Nanobody substitutions against Replication factor A protein 3

The target was Replication factor A protein 3 from Jimgerdemannia flammicorona.

Target sequence: MIDLDAFSPTQIPMEATPRINSELRSQYCGQIVRIVSKVIRIDGKIATIEAPDSTQVQVTMADDSQWGTLYVELIARVESNLSLTELASTDFGDSFDMELANKVVLACQQYRDIF

Starting nanobody, numbered sequentially along its chain: DVQLVESGGGLVQAGGSLRVSCAASGRKRIILSYGWFRQAPGKEREFVAAIALGPGSTYYADSVKGRFTISRDSAKNTVYLQMNSLKPEDTAVYYCAAARSRDVEALKSEEGYDYWGQGTQVTVSS

A model of the two together, with the target as the first chain:
Amino acid sequence: MIDLDAFSPTQIPMEATPRINSELRSQYCGQIVRIVSKVIRIDGKIATIEAPDSTQVQVTMADDSQWGTLYVELIARVESNLSLTELASTDFGDSFDMELANKVVLACQQYRDIF
Amino acid sequence: DVQLVESGGGLVQAGGSLRVSCAASGRKRIILSYGWFRQAPGKEREFVAAIALGPGSTYYADSVKGRFTISRDSAKNTVYLQMNSLKPEDTAVYYCAAARSRDVEALKSEEGYDYWGQGTQVTVSS
């Protein structure tokens, strides 16, 4: 069914970076995900964050990472041991509604499952 | 680098009150918690109080509970220690400290803190 005479499909929009919580990590091994995080501790390059579902997750920070606020959104790769490797971060401030963030994750998953 | 500058120390009569402040500046490193420690002459430095960023996270040494209150002004990046009902045994150099951790057990020891101020002298006369 693929028509080789048509313009190359390499420009088809990629699926948006999925929003996850800690529980969903096992479904996204090897993939790049988006996760809102509360920073708990940083030891060298290893951070411990709290995901929207209240579970702590280990994150390997980028070499030049500069998290400036208590809450950050991470773009990260899910590793086979379910830790995350940071690719980018966005500061979300020192006050943020993690319960609402988790509801958004669950709603996005429900929408994805329907389609 | 993170710089911590204490102020507000001085001489006060027993039973009096004093507020010390700690202004945090510099930085490219997030600070998750602040603490106050004190060192009396000839003694080891001891934990006084800590506050973690976010709601509802303050901790106190037993010797100061009910008399001291730690607080933070998020807009000014400043931490305060309000000291009431002061006693001569509260005489010490008070140090501000900052940590890259919210872990309660870490916050009660010197080893849990990454940055330290120069200290401010508090003297309580009898």
């Amino acid at each position: 069914m693929i028509d080789l005479d048509a313009f190359s499909p390499t420009q088809i929009p990629m699926e948006a970076t999925p929003r996850i919580n800690s529980e969903l990590r096992s479904q996204y091994c090897g993939q790049i995900v988006r996760i809102v995080s509360k920073v708990i501790r940083i030891d060298g390059k290893i951070a411990t964050i709290e995901a929207p579902d209240s579970t702590q997750v280990q994150v390997t920070m980028a070499d030049d990472s500069q998290w400036g606020t208590l809450y950050v959104e991470l773009i990260a790769r899910v590793e086979s041991n379910l830790s995350l490797t940071e690719l980018a971060s966005t500061d979300f401030g020192d006050s943020f509604d993690m319960e609402l963030a988790n509801k958004v994750v669950l709603a996005c998953q429900q929408y994805r499952d329907i389609f | 680098d993170v710089q911590l500058v204490e102020s507000g120390g001085g001489l006060v009569q027993a039973g009096g009150s004093l507020r010390v402040s700690c202004a945090a500046s510099g930085r490219k490193r997030i600070i998750l918690s602040y603490g106050w420690f004190r060192q009396a002459p000839g003694k080891e430095r001891e934990f006084v109080a800590a506050i973690a960023l976010g709601p509802g996270s303050t901790y106190y040494a037993d010797s100061v509970k009910g008399r001291f209150t730690i607080s933070r002004d998020s807009a000014k990046n400043t931490v305060y220690l309000q000291m009431n009902s002061l006693k001569p045994e509260d005489t010490a150099v008070y140090y501000c400290a900052a940590a890259r951790s919210r872990d309660v057990e870490a916050l009660k020891s010197e080893e849990g803190y990454d940055y330290w101020g120069q200290g401010t002298q508090v003297t309580v006369s009898s």

All structures and changes in binding described here were predicted by computation, and none was measured.

The first variant, A106D, was predicted to bind better than the starting nanobody. Ala106, in the binder's CDR3 loop, had made no consistent contact with the target, whereas Asp106 formed a salt bridge with the target's Arg41. Pairing these opposite charges was the likely source of the gain, although binder Ile30 also picked up a contact with target Trp67, and binder Leu53 with target Leu70. This variant became the baseline, the design on which further substitutions were made.

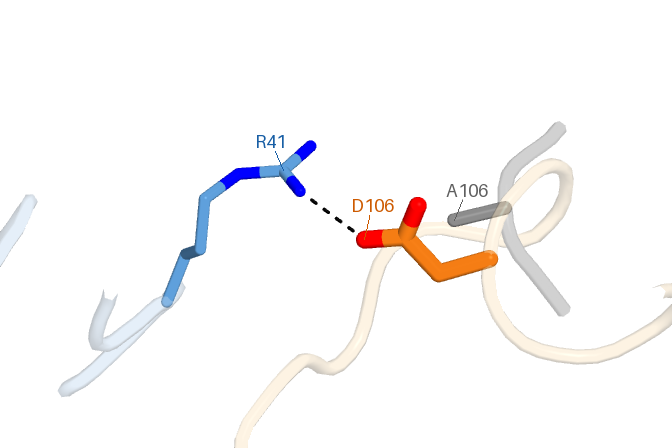
A106D is shown with Arg41, with the old side chain in gray, the new one in orange and the target's residue in blue. Dashes in these pictures mark polar contacts in a single prediction; the text follows the consensus of the predictions, so the two can differ.

With L53V, in CDR2, the nanobody was more likely to bind, by the model. Leu53 had rested against the target's Leu70, while the shorter, beta-branched valine lay against the target's Asp94. Giving up a hydrophobic partner for a charged one offered no obvious chemical advantage, so the benefit may have come from a better fit of the compact side chain. Val53 joined Asp106 in the baseline.

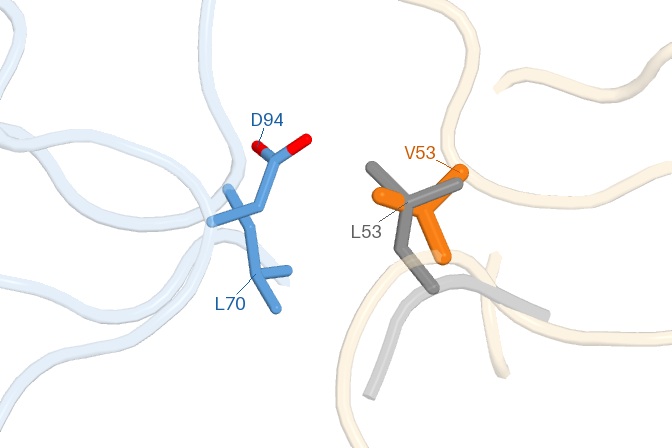
L53V is shown with the target's Leu70 and Asp94.

A99I, in CDR3, was predicted to bind better and was carried forward. Neither alanine nor isoleucine kept up any contact with the target, so the contacts did not explain the result. The larger hydrophobic side chain might have supported the loop from within the nanobody, but that remained a conjecture.

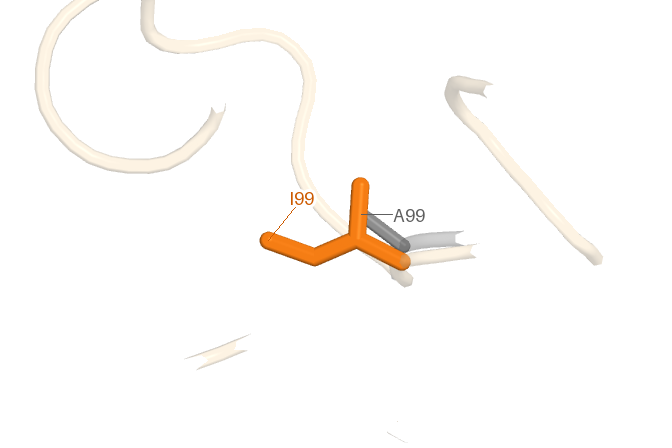
A99I is shown with no target residue close enough to be drawn.

L32D, in CDR1, was predicted to bind far worse. Leu32 had nestled against the target's Val39 and Arg41, and with aspartate there the model could not place the nanobody reliably. Although an arginine was nearby, the site probably needed a nonpolar side chain, since burying a carboxylate means stripping it of water. The baseline kept Leu32.

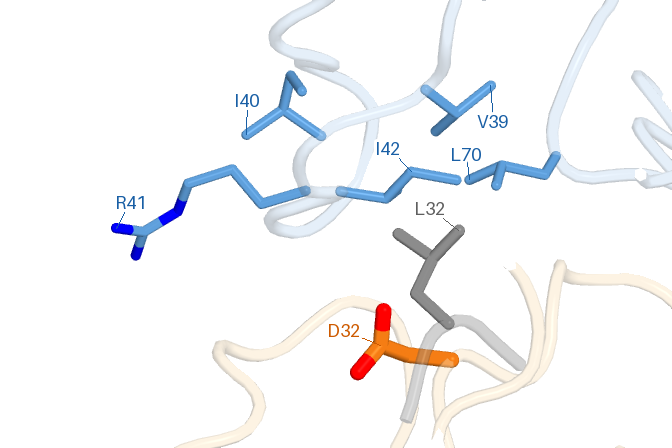
L32D is shown among the target's Val39, Ile40, Arg41, Ile42 and Leu70.

The CDR3 substitution D103W made binding much less likely, by the model, and was dropped. Asp103 had only grazed the target's Ile40 and Arg41, yet the tryptophan variant had no dependable bound arrangement. The bulky ring may not have fitted, or the negative charge near target Arg41 may have been missed; this substitution changed size and charge together.

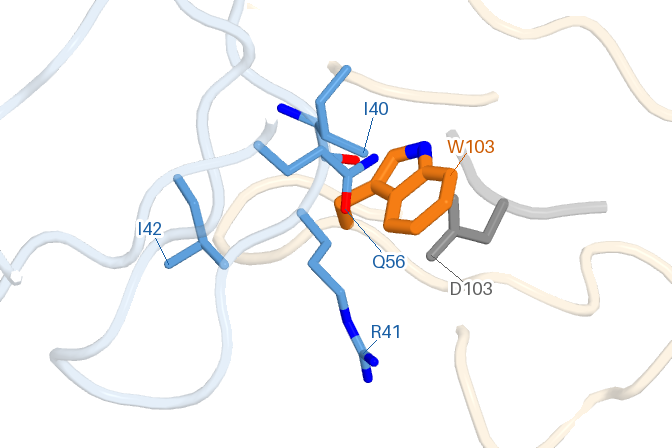
D103W is laid onto the earlier design's pose, beside the target's Ile40, Arg41, Ile42 and Gln56.

The V53M variant was predicted to bind much worse than the baseline. Val53 had sat against the target's Asp94, whereas methionine merely brushed the target's Leu70, and binder Ile30 lost its contact with target Trp67. This suggested that the longer side chain fitted poorly and disturbed the seating of CDR1 as well. Valine stayed.

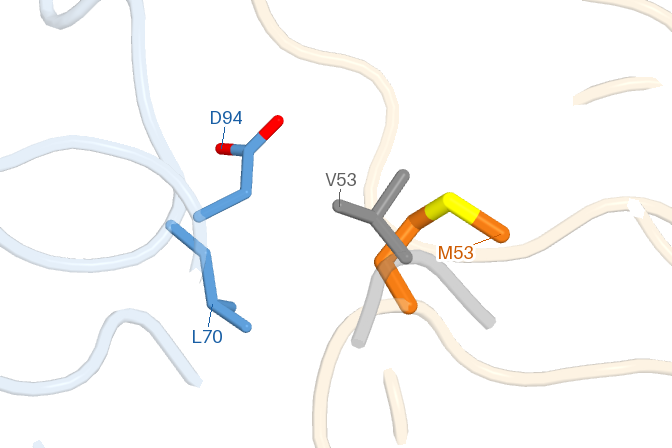
V53M is shown with the target's Leu70 and Asp94.

At the same position, V53R was less likely to bind, by the model, and was not kept. Arginine turned valine's simple contact with target Asp94 into a salt bridge, and binder Arg29 gained a hydrogen bond to the backbone of target Gly44. These attractive interactions did not account for the decline. Because leucine, methionine and arginine all fared worse than valine, compactness seemed to matter more here than charge pairing.

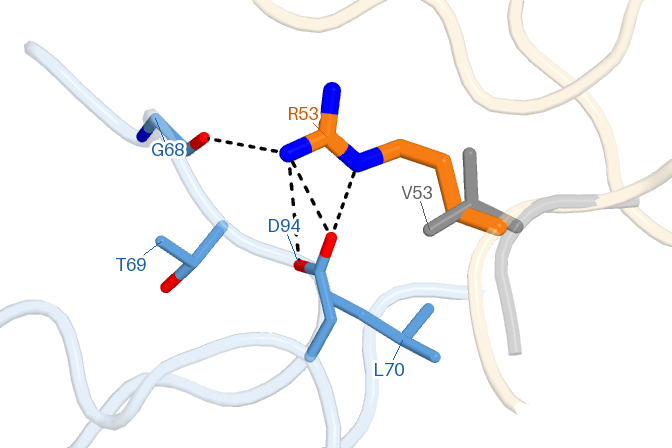
V53R is shown near the target's Gly68, Thr69, Leu70 and Asp94.

R102M, in CDR3, was predicted to bind far worse. Arg102 had lain against the target's Ile40 and Leu70 and shared a backbone hydrogen bond with that isoleucine, but its positive charge sat close to the target's Lys38. Methionine removed the apparent repulsion, kept the hydrogen bond and contacted target Lys38 and Leu70. It no longer leaned on target Ile40, which binder Leu32 now touched. These modest shifts did not explain so large a loss, and arginine was retained.

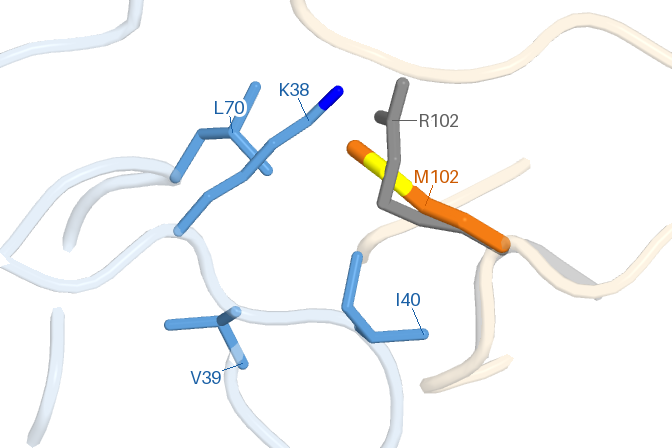
R102M is shown with the target's Lys38, Val39, Ile40 and Leu70.

By the model, L32N left the nanobody far less likely to bind, and it was discarded. Where leucine had contacted the target's Val39 and Arg41, asparagine gave no trustworthy complex. Asparagine resembles aspartate in size but is neutral, so charge alone could not explain both results at this position. The loss of leucine's hydrophobic surface was the more plausible common cause.

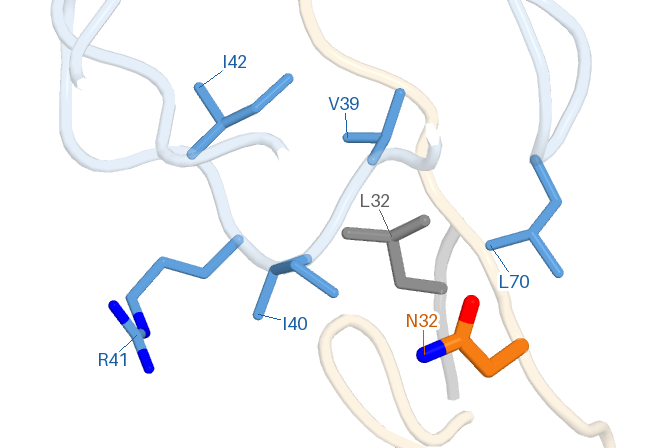
L32N is shown among the target's Val39, Ile40, Arg41, Ile42 and Leu70.

The variant carrying R102H was predicted to bind much worse. Like arginine, histidine made the backbone hydrogen bond with target Ile40 and lay against target Ile40 and Leu70, so the contacts offered little explanation. Histidine is shorter and mostly neutral, which raised the possibility that arginine's reach or charge was useful despite the neighboring target Lys38. The baseline was unchanged.

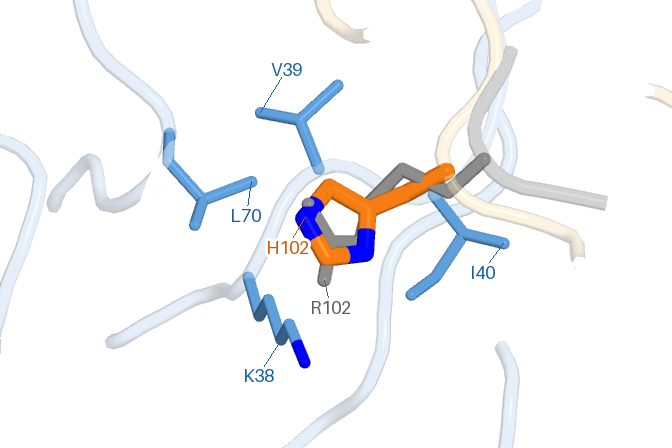
R102H is shown with the target's Lys38, Val39, Ile40 and Leu70.

With R102G, binding was far less likely, by the model, and Arg102 again remained. The nanobody's position on the target became uncertain. Glycine could in principle have made the same backbone hydrogen bond, but it had no side chain to cover the target's Ile40 and Leu70, and it probably loosened CDR3 too.

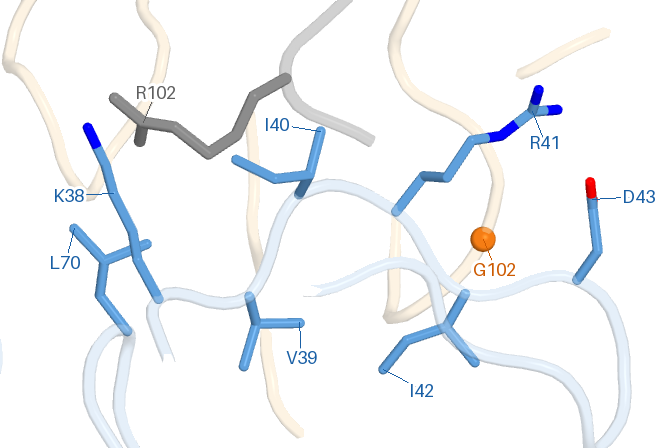
R102G is laid onto the earlier design's pose, beside the target's Lys38 through Asp43 and Leu70.

K28Q, in CDR1, was predicted to bind about as well as the baseline. Lysine and glutamine each made only glancing contact with the target's Gln66. The position appeared to lie at the rim of the interface, where one long polar side chain could stand in for another. The substitution was not adopted.

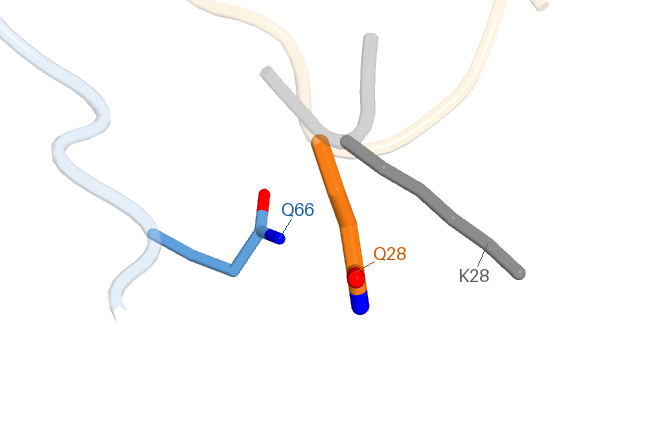
K28Q is shown beside the target's Gln66.

In CDR2, G54Y gave a variant predicted to bind far worse. Gly54 had been just within reach of the target's Leu70 and Asp94, and with tyrosine the model found no convincing way to seat the nanobody. There may have been no room for an aromatic ring, or the loop may have needed a backbone shape that glycine adopts most easily. Glycine was kept.

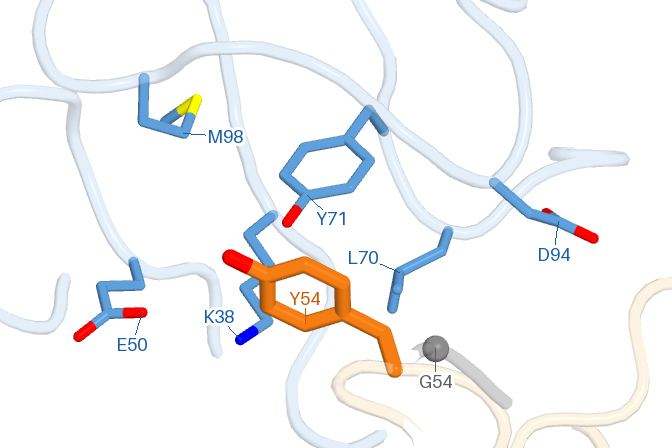
G54Y is laid onto the earlier design's pose, among the target's Lys38, Glu50, Leu70, Tyr71, Asp94 and Met98.

R100A, in CDR3, was much less likely to bind, by the model, and was set aside. Arg100 had both rested on the target's Ile42 and formed a backbone hydrogen bond with it, while the alanine variant could not be positioned with any certainty. Alanine has the same backbone groups, so the long arginine side chain presumably supplied packing or helped hold the backbone in place.

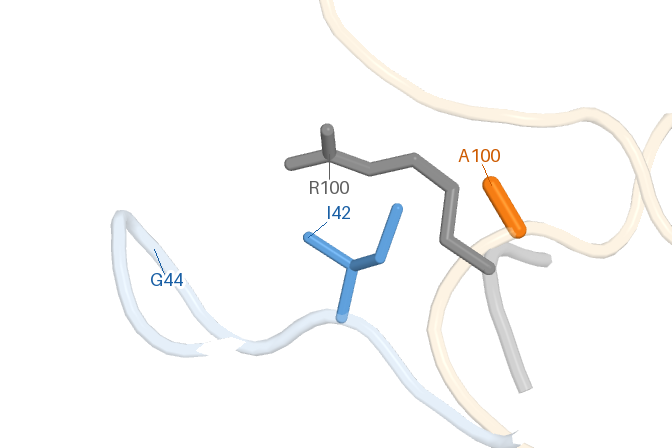
R100A is shown with the target's Ile42 and Gly44.

R102L was predicted to bind worse and was not carried forward. Leucine preserved the backbone hydrogen bond with target Ile40 and the contacts with target Ile40 and Leu70, although binder Leu32 lost its contact with target Arg41. The setback was smaller than with methionine, histidine or glycine, perhaps because leucine's branched shape suited these hydrophobic neighbors. Even so, removing the like charge beside target Lys38 brought no net benefit.

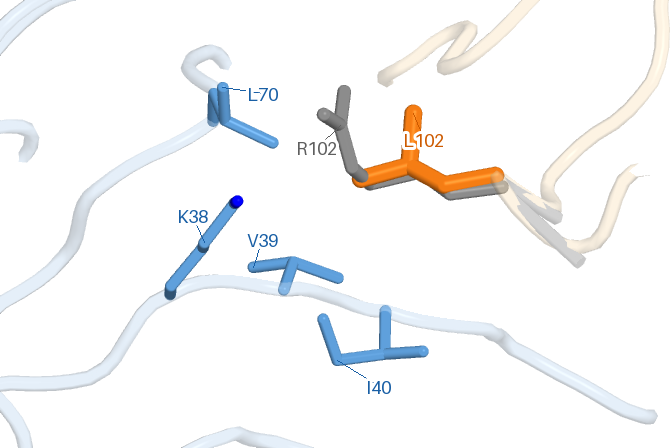
R102L is shown with the target's Lys38, Val39, Ile40 and Leu70.

The CDR1 substitution I30V made the nanobody more likely to bind, by the model. Ile30 had lain along the target's Trp67, Gly68 and Thr69. Valine kept those contacts and added a hydrogen bond between its own backbone and that of target Trp67. Being one carbon smaller, it probably let the two main chains approach closely enough to pair. Val30 entered the baseline.

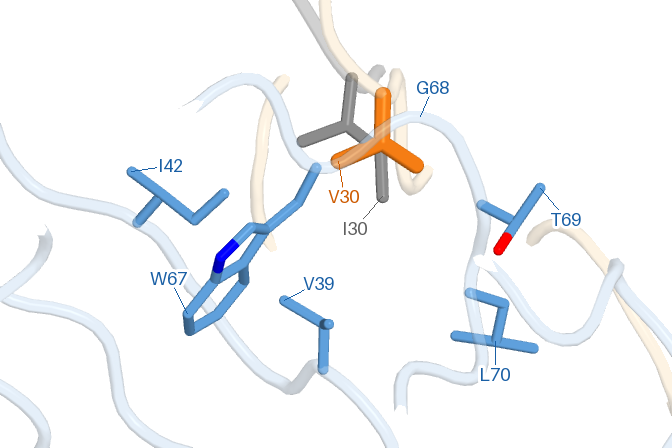
I30V is shown with the target's Val39, Ile42, Trp67, Gly68, Thr69 and Leu70.

D103E left predicted binding essentially unchanged. In the baseline that now included Val30, Asp103 formed a salt bridge with the target's Arg41, whereas the longer glutamate lay against the target's Ile40 instead. That particular salt bridge therefore seemed replaceable, at least by a residue that stayed acidic and was less bulky than tryptophan. Aspartate was retained.

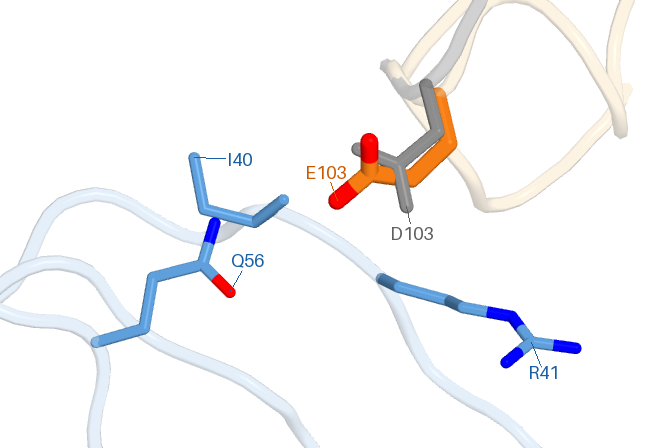
D103E is shown with the target's Ile40, Arg41 and Gln56.

The best design overall was I30V+L53V+A99I+A106D. It was predicted to bind far better than the starting nanobody, and its interface was modelled with confidence.

Final sequence: DVQLVESGGGLVQAGGSLRVSCAASGRKRVILSYGWFRQAPGKEREFVAAIAVGPGSTYYADSVKGRFTISRDSAKNTVYLQMNSLKPEDTAVYYCAAIRSRDVEDLKSEEGYDYWGQGTQVTVSS

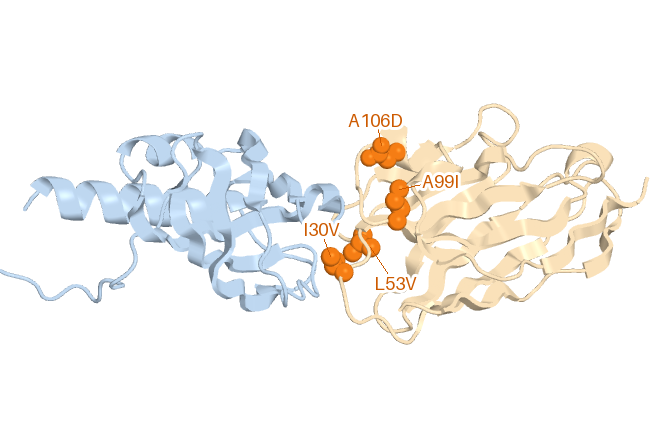
The whole final complex is shown with the target in pale blue, the binder in pale orange and the side chains that differ from the start as orange spheres.

Taken together, the predictions favored a binder that engaged the target's strand from Lys38 to Ile42 through both backbone and side chains. Binder Arg100 and Arg102 made backbone hydrogen bonds with target Ile42 and Ile40, respectively, and arginine was preferred over every replacement tried at either position. Hydrophobic Leu32 of the binder covered target Val39, Ile40 and Arg41, while the binder's acidic Asp103 and Asp106 paired with that same arginine. Glutamate was tolerated at binder position 103.

Against the target's loops, the predictions favored compact side chains: valine at binder position 30 along target Trp67 to Thr69, valine at 53 against target Asp94, and glycine at 54. Binder Arg29 contacted target Gln66 but was never varied, and isoleucine was favored over alanine at binder position 99 without a lasting target contact. The changes to avoid in the binder, by the model, were polar residues at 32, longer side chains at 53 even when they offered a salt bridge, large aromatic rings at 54 or 103, and removal of the arginine at 100 or 102.